# Editing a minibinder against 6008_t:CDS:1

The target is 6008_t:CDS:1, from Glomeromycetes.

Target sequence: MTYINEPKGNYYIIADHLRTTIFALADGATFEPKGRGYILRKLVKKATLLSHLLHLNSEHLQKISEKLIEVNASYYQHLKEKEVLIISELKKEIEKNQKFIVRTNQELEKYYTPEIMAEDIFF

Starting binder: SLLKALKKITKIVKHVKSAEDVKEVREILLVIAFEKYDDDDDDDDEDEDEEELISAMAEFLALLAQYAASGGGDKKLAKALMRKLKRIEKLLKQ

The predicted pose of the binder on its target:
């Protein structure tokens, strides 16, 4: 919970978790529900939550991921060779978590009384 | 960190001034709910617990919005808000 008001730390955590996931996916890991896959799911889940708090969308996260691959590809060329697979799998997991955030937000508003703006009615 | 989040919500409730304060509380509750539950899980019991927690949070937010709109001085609303927050805390501990 301390990360709600710490935007620089949040950005670092996003980059760190995406980098760890990128390397693991390049090495053949998957987002399976157990073992290493479960850990990767948790890393991407946290990165997605922090990106929501920073108002970053899927395109921002994709560009961050592409940059992480680019800066590491000179030393680890396998990242570039698998980039399409890595970005595709990562995008699917991110979008899953983004949908969960949207659904949860909608449910949090379900008892919200209708807010009829009196000014809107009388303009 | 859960304790810190609940303390922050309590402080905001005591000094609520605007819709922006209600928005801040909603973001805190969203983070709590998102971190507690995994959407991948097919466990129906967890889904019922999730629904109960989210419903309690939604009720709290609706009442908080009403309290903020009324100017934040209604002692009966403040007491009701604290009861609902305790309900949320209880659900988080189970």
């Amino acid at each position: 919970m301390t990360y709600i008001n710490e935007p620089k730390g949040n950005y670092y955590i996003i980059a760190d978790h995406l980098r760890t996931t990128i390397f693991a996916l390049a090495d053949g890991a998957t987002f399976e529900p157990k073992g290493r896959g479960y850990i990767l799911r948790k890393l991407v889940k946290k990165a997605t939550l922090l990106s929501h708090l920073l108002h970053l969308n899927s395109e921002h996260l994709q560009k961050i991921s592409e940059k992480l691959i680019e800066v590491n590809a000179s030393y680890y060329q396998h990242l570039k060779e698998k980039e399409v697979l890595i970005i595709s799998e990562l995008k699917k997991e991110i979008e899953k978590n983004q949908k969960f955030i949207v659904r949860t937000n909608q449910e949090l508003e379900k008892y919200y009384t209708p807010e009829i703006m009196a000014e809107d009615i009388f303009f | 960190s859960l304790l810190k989040a609940l303390k922050k919500i309590t402080k905001i409730v005591k000094h609520v001034k605007s819709a922006e304060d209600v928005k801040e509380v909603r973001e805190i509750l969203l983070v709590i709910a998102f971190e507690k539950y995994d959407d991948d899980d097919d466990d129906d019991d967890e889904d019922e617990d999730e629904e109960e927690l989210i419903s309690a949070m939604a009720e709290f937010l609706a009442l908080l919005a009403q309290y903020a709109a009324s100017g934040g001085g209604d002692k009966k609303l403040a007491k009701a808000l604290m009861r609902k927050l305790k309900r949320i805390e209880k659900l988080l501990k189970q």

Every structure and binding effect described here is computed, not measured.

## Candidate 1: D38K + D40Q + S55I + A58Y

Binder Ser55 hydrogen-bonds to target Tyr111, and Ala58 rests against target Leu108, Lys110 and Tyr111. In the binder's loop, Asp38 grazes the target and Asp40 has no lasting partner. What happens when all four change?

Prediction: The modelled interface deteriorates sharply, leaving no reliable binding arrangement. Crowding at 58 or loss of the serine's hydrogen bond could contribute. The starting binder remains the working design.

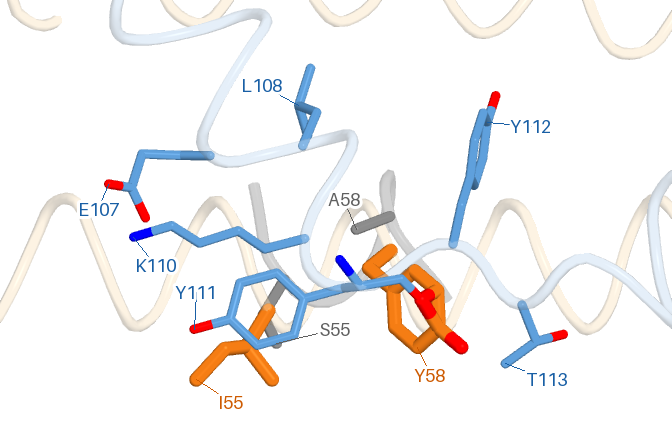
A58Y and S55I near target Leu108, Lys110 and Tyr111, with old side chains gray, new ones orange and target residues blue. The close-ups each come from a single predicted structure, whose polar contacts are dashed; the text follows the consensus of the predictions, so the two can differ.

## Candidate 2: D39P

The binder's loop residue Asp39 has no consistent target contact. What does proline do here?

Prediction: The edit is expected to enhance affinity and enters the working design. Pro39 meets target Lys96, and the binder shifts, bringing its Ala33 and Tyr37 against target Phe100 while shedding some other contacts. Proline restricts the backbone and may steady this acidic loop.

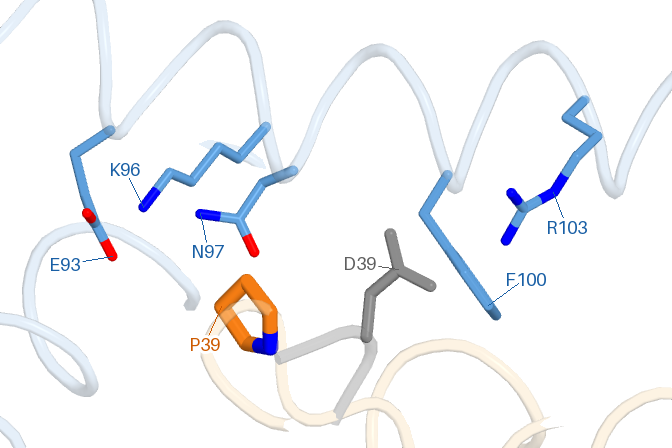
D39P near target Lys96, Asn97 and Phe100.

## Candidate 3: L30E + V31Y + Y37L + L61V

Binder Leu30 nestles against target His52, Ile101, Thr104 and Asn105. Binder Val31, Tyr37 and Leu61 touch target Leu49, Phe100 and Leu108, respectively, and Tyr37's backbone bonds to target Lys45. How does replacing them play out?

Prediction: The set is predicted to be severely damaging and is discarded. No dependable placement emerges. Burying glutamate at 30 is one plausible cost, though the edits cannot be separated.

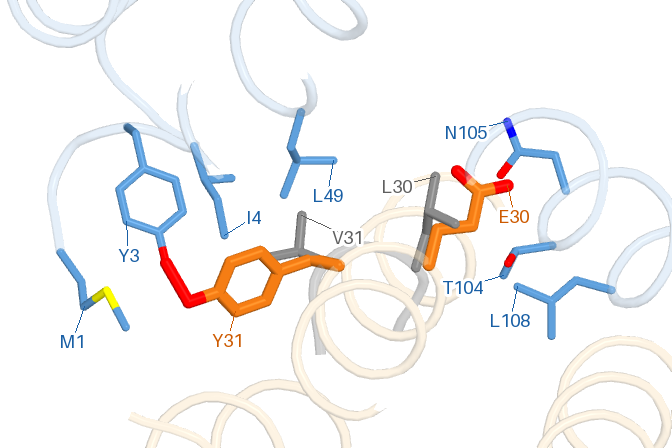
L30E and V31Y near target Leu49, Thr104 and Asn105.

## Candidate 4: Y37H + A65Q

Binder Tyr37 leans on target Phe100 and bonds through its backbone to target Lys45. Ala65, in the binder's third helix, has no regular partner. What follows from a smaller ring and a longer side chain?

Prediction: The modelled interface improves, and both edits are kept. His37 preserves the tyrosine's contacts, Gln65 reaches target Tyr112 and Met117, and the binder repositions. Extending the contact surface may help, but neither edit is tested alone.

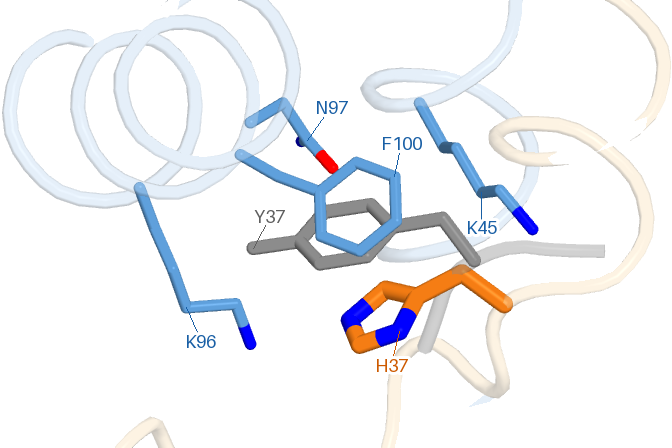
Y37H near target Lys45 and Phe100.

## Candidate 5: E35F + E59L

Binder Glu35 hydrogen-bonds to target Tyr3, touches Leu49 and makes a backbone bond to Lys45. Binder Glu59 lies against target Tyr111. Do hydrophobic replacements suit these sites?

Prediction: The pair is expected to reduce affinity greatly and is dropped. Phe35 and Leu59 still touch target Leu49 and Tyr111, but the hydrogen bonds at 35 vanish and binder Pro39 loses contacts. Nonpolar contact apparently cannot replace what the glutamates provide.

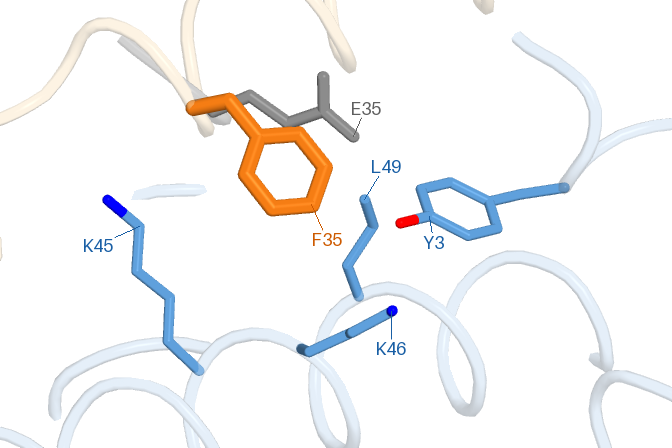
E35F near target Tyr3, Lys45 and Leu49.

## Candidate 6: D45E

Asp45, in the binder's loop, does not engage the target. Does a longer acid matter?

Prediction: The edit is predicted to be neutral, so the working design stands. Glu45 keeps the charge and likewise finds no partner.

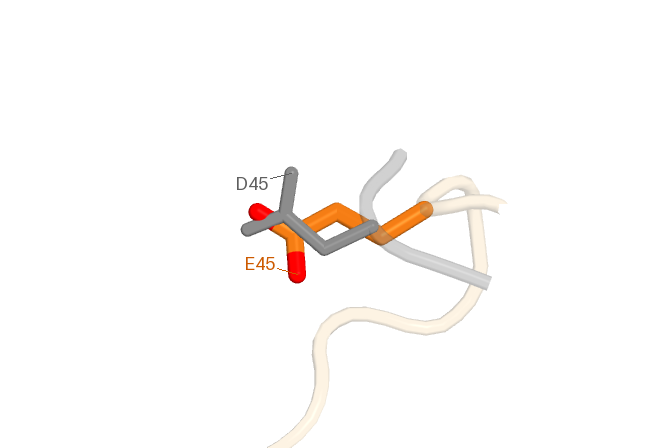
D45E, with no target residue close enough to draw.

## Candidate 7: A68L

Ala68, in the binder's third helix, makes no stable target contact. What does leucine's extra bulk bring?

Prediction: Expected affinity is essentially unchanged, and alanine stays. Leu68 also forms no lasting contact, probably lying beyond the useful surface.

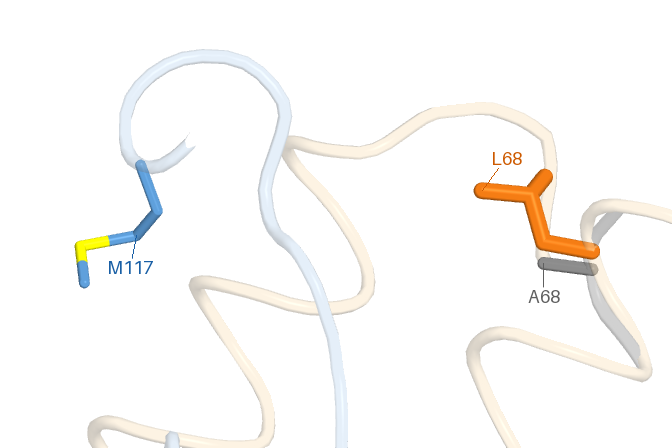
A68L with target Met117.

## Candidate 8: H15N + E24R + E27A + D40A

Binder Asp40 now touches target Pro33 and Tyr38 and forms a salt bridge with Arg41. Binder Glu27 brushes target His52 and Leu53, while binder His15 and Glu24 have no partners. How does this combination fare?

Prediction: It is predicted to be tolerated, without gain, and is not adopted. Ala40 retains the packing and bonds to target Arg41 through its backbone. Binder Asp42 takes over the salt bridge, perhaps compensating. The other new residues do not engage the target.

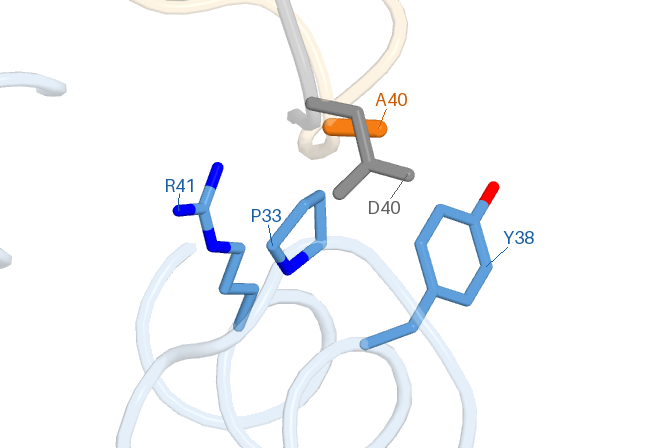
D40A near target Pro33, Tyr38 and Arg41.

## Candidate 9: K23E + F34Y + D40I + D44G

Phe34, in the binder's second helix, sits among target Lys45, Leu49, Asn97, Phe100 and Ile101. Binder Asp40 pairs with target Arg41, while binder Lys23 and Asp44 are unengaged. What is the net effect?

Prediction: The edits are predicted to be advantageous, and all four join the working design. Tyr34 keeps the packing and adds a hydrogen bond to target Lys45's backbone. Glu23 bonds to target Tyr112, despite approaching the like-charged Glu109. Ile40 touches target Pro33 and Tyr38 without the salt bridge, and Gly44 touches nothing. The new hydrogen bonds may help, but the credit belongs to the set.

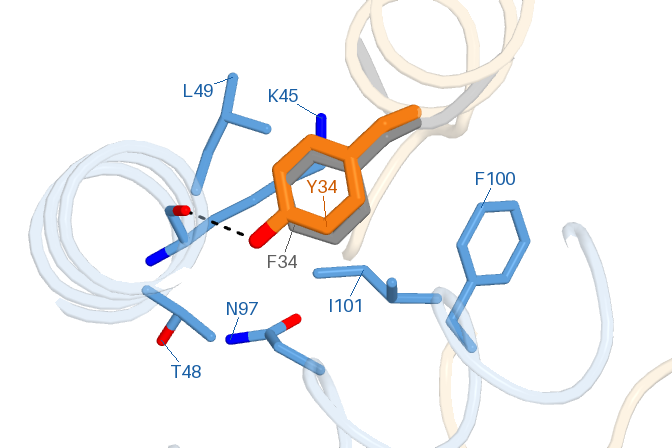
F34Y among target Lys45, Leu49, Phe100 and Ile101.

## Candidate 10: E23N + L30K + P39Q + I40T

Binder Glu23 bonds to target Tyr112, and binder Leu30 covers the patch around target Ile101. Binder Pro39 and Ile40 flank target Tyr38. Can other polar residues serve?

Prediction: The modelled interface deteriorates badly, and the working design is retained. In a shifted arrangement, Lys30 pairs with target Glu109, while binder Arg26 loses that salt bridge. Asn23 and Gln39 disengage, and Thr40 makes a backbone bond to target Lys45. Together with candidate 3, this suggests that charge suits position 30 poorly, though neither isolates it.

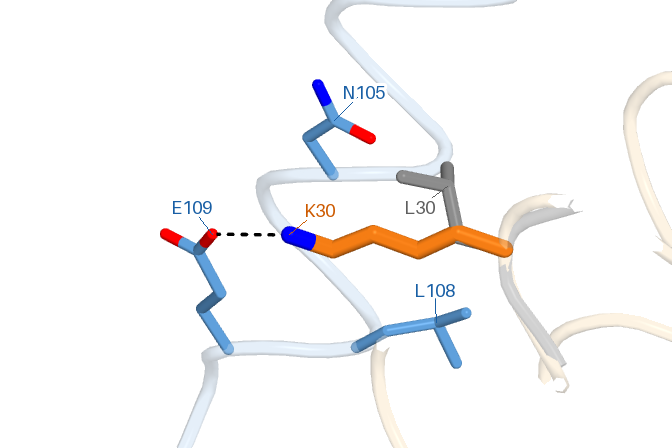
L30K near target Asn105, Leu108 and Glu109, with the old binder overlaid on the new pose.

## Candidate 11: Y34V + I40A

Binder Tyr34 fills the site between target Lys45 and Phe100, and binder Ile40 touches target Pro33 and Tyr38. What if both shrink?

Prediction: The modelled interface holds about level, and neither edit is kept. Val34 loses the hydroxyl bond and target Asn97 but retains the hydrophobic neighbors, while Ala40 still touches target Tyr38. New contacts from binder Leu30 and Val31 may compensate, so the ring appears dispensable.

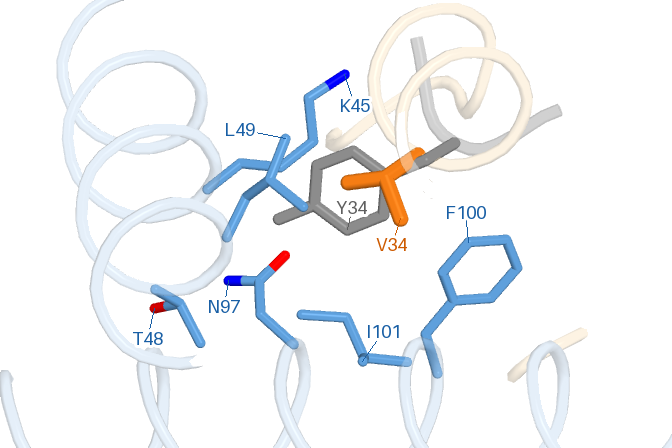
Y34V among target Lys45, Leu49, Phe100 and Ile101.

## Candidate 12: E50V

Glu50, in the binder's third helix, rests on target Phe100. How does a nonpolar partner for that ring compare?

Prediction: Little change in affinity is expected, and glutamate stays. Val50 touches the same ring, suggesting that this contact does not depend on charge.

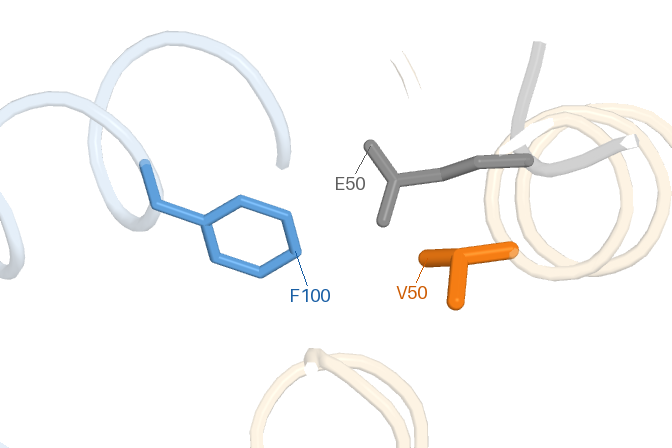
E50V beside target Phe100.

## Candidate 13: E46I

The binder's loop residue Glu46 has no persistent partner. What does isoleucine change?

Prediction: The edit is predicted to make little difference and is set aside. Ile46 meets target Phe100 and Arg103, and binder Asp45 gains salt bridges to target Lys99 and Arg103, while binder Asp38 loses packing on target Tyr38. The contacts do not explain the lack of gain.

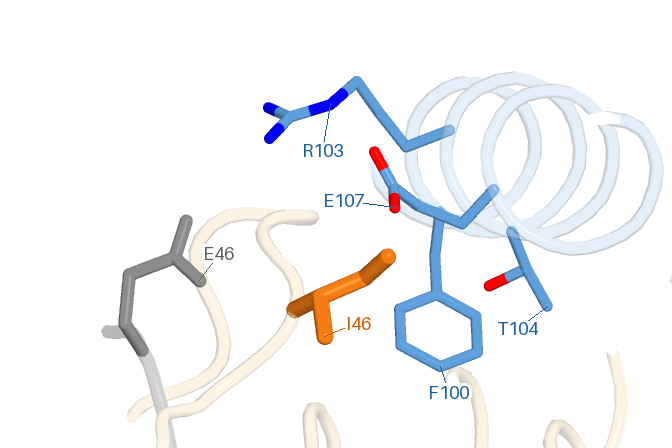
E46I near target Phe100 and Arg103, with the old binder overlaid on the new pose.

## Candidate 14: I40M

Binder Ile40 lies against target Pro33 and Tyr38. Does flexible methionine behave differently?

Prediction: The swap is predicted to be tolerated but no better, so isoleucine remains. Met40 touches the same residues, consistent with a site that accepts several nonpolar shapes.

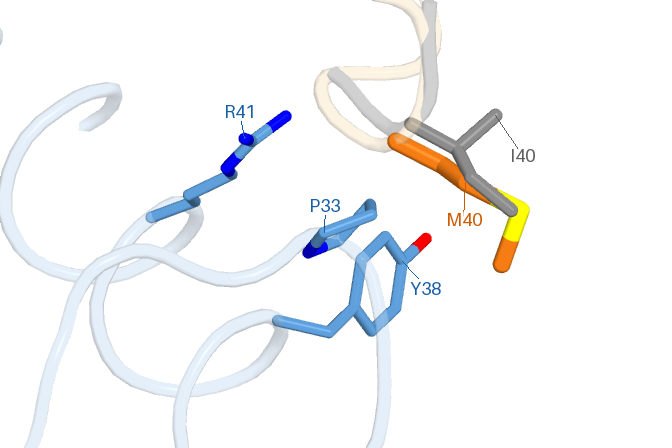
I40M near target Pro33, Tyr38 and Arg41.

## Candidate 15: A62G

Binder Ala62 sets its methyl group against target Tyr111. What happens without it?

Prediction: Expected affinity stays about the same, and the edit is not carried forward. Gly62 only skims target Tyr111 and Tyr112, implying that the methyl contributes little.

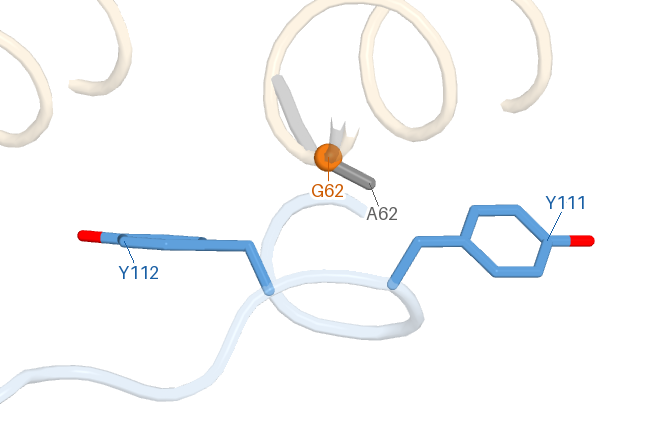
A62G near target Tyr111 and Tyr112.

## Candidate 16: A58F

Binder Ala58 faces target Leu108 and Tyr111. How does an aromatic ring fit?

Prediction: The edit is expected to reduce affinity and is rejected. Phe58 adds contact with target Lys110, but binder Met57 loses target Leu108, and binder Val22 and Leu61 lose target Tyr112. The ring probably wedges the surfaces apart, as tyrosine may in candidate 1.

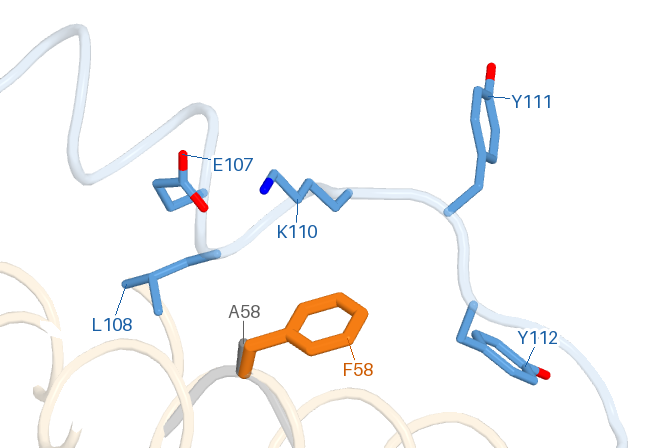
A58F near target Leu108, Lys110 and Tyr111, with the old binder overlaid on the new pose.

## The final design

Candidate 9 is the best overall, with a confidently modelled interface predicted to be far better than the starting one. It carries K23E + F34Y + Y37H + D39P + D40I + D44G + A65Q.

Final sequence: SLLKALKKITKIVKHVKSAEDVEEVREILLVIAYEKHDPIDDDGDEDEDEEELISAMAEFLALLQQYAASGGGDKKLAKALMRKLKRIEKLLKQ

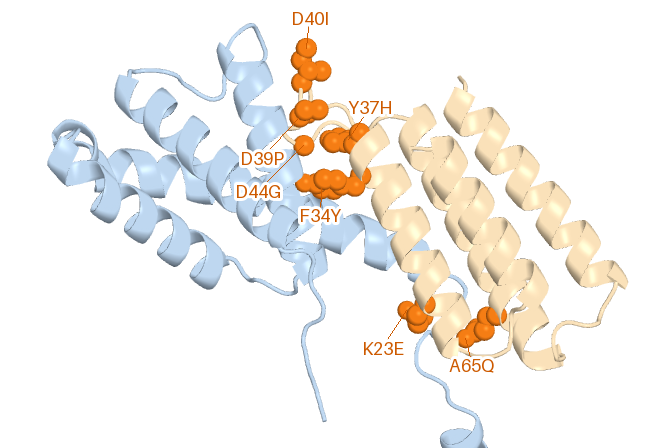
The final complex, with the target pale blue, the binder pale orange and side chains that differ from the start as orange spheres.

## What this target wants

The predictions favor hydrophobic coverage of target Leu49, Phe100 and Ile101 by the binder's second helix: leucine at 30, valine at 31 and tyrosine or a smaller nonpolar residue at 34. Nearby, binder Arg26 pairs with target Glu109, and binder Glu23 bonds to target Tyr112.

In the binder's loop, they favor proline at 39, the only edit advantageous on its own, with His37 against target Phe100 and an adaptable nonpolar residue at 40. Along the third helix, small Ala58 lets Met57 and Leu61 settle against target Leu108, while Gln65 reaches target Tyr112.

The predictions argue against bulk at 58 and, from combined edits only, against charge at 30 or making both 35 and 59 hydrophobic. The edits tried at binder positions 45, 46, 50, 62 and 68 offer no predicted gain.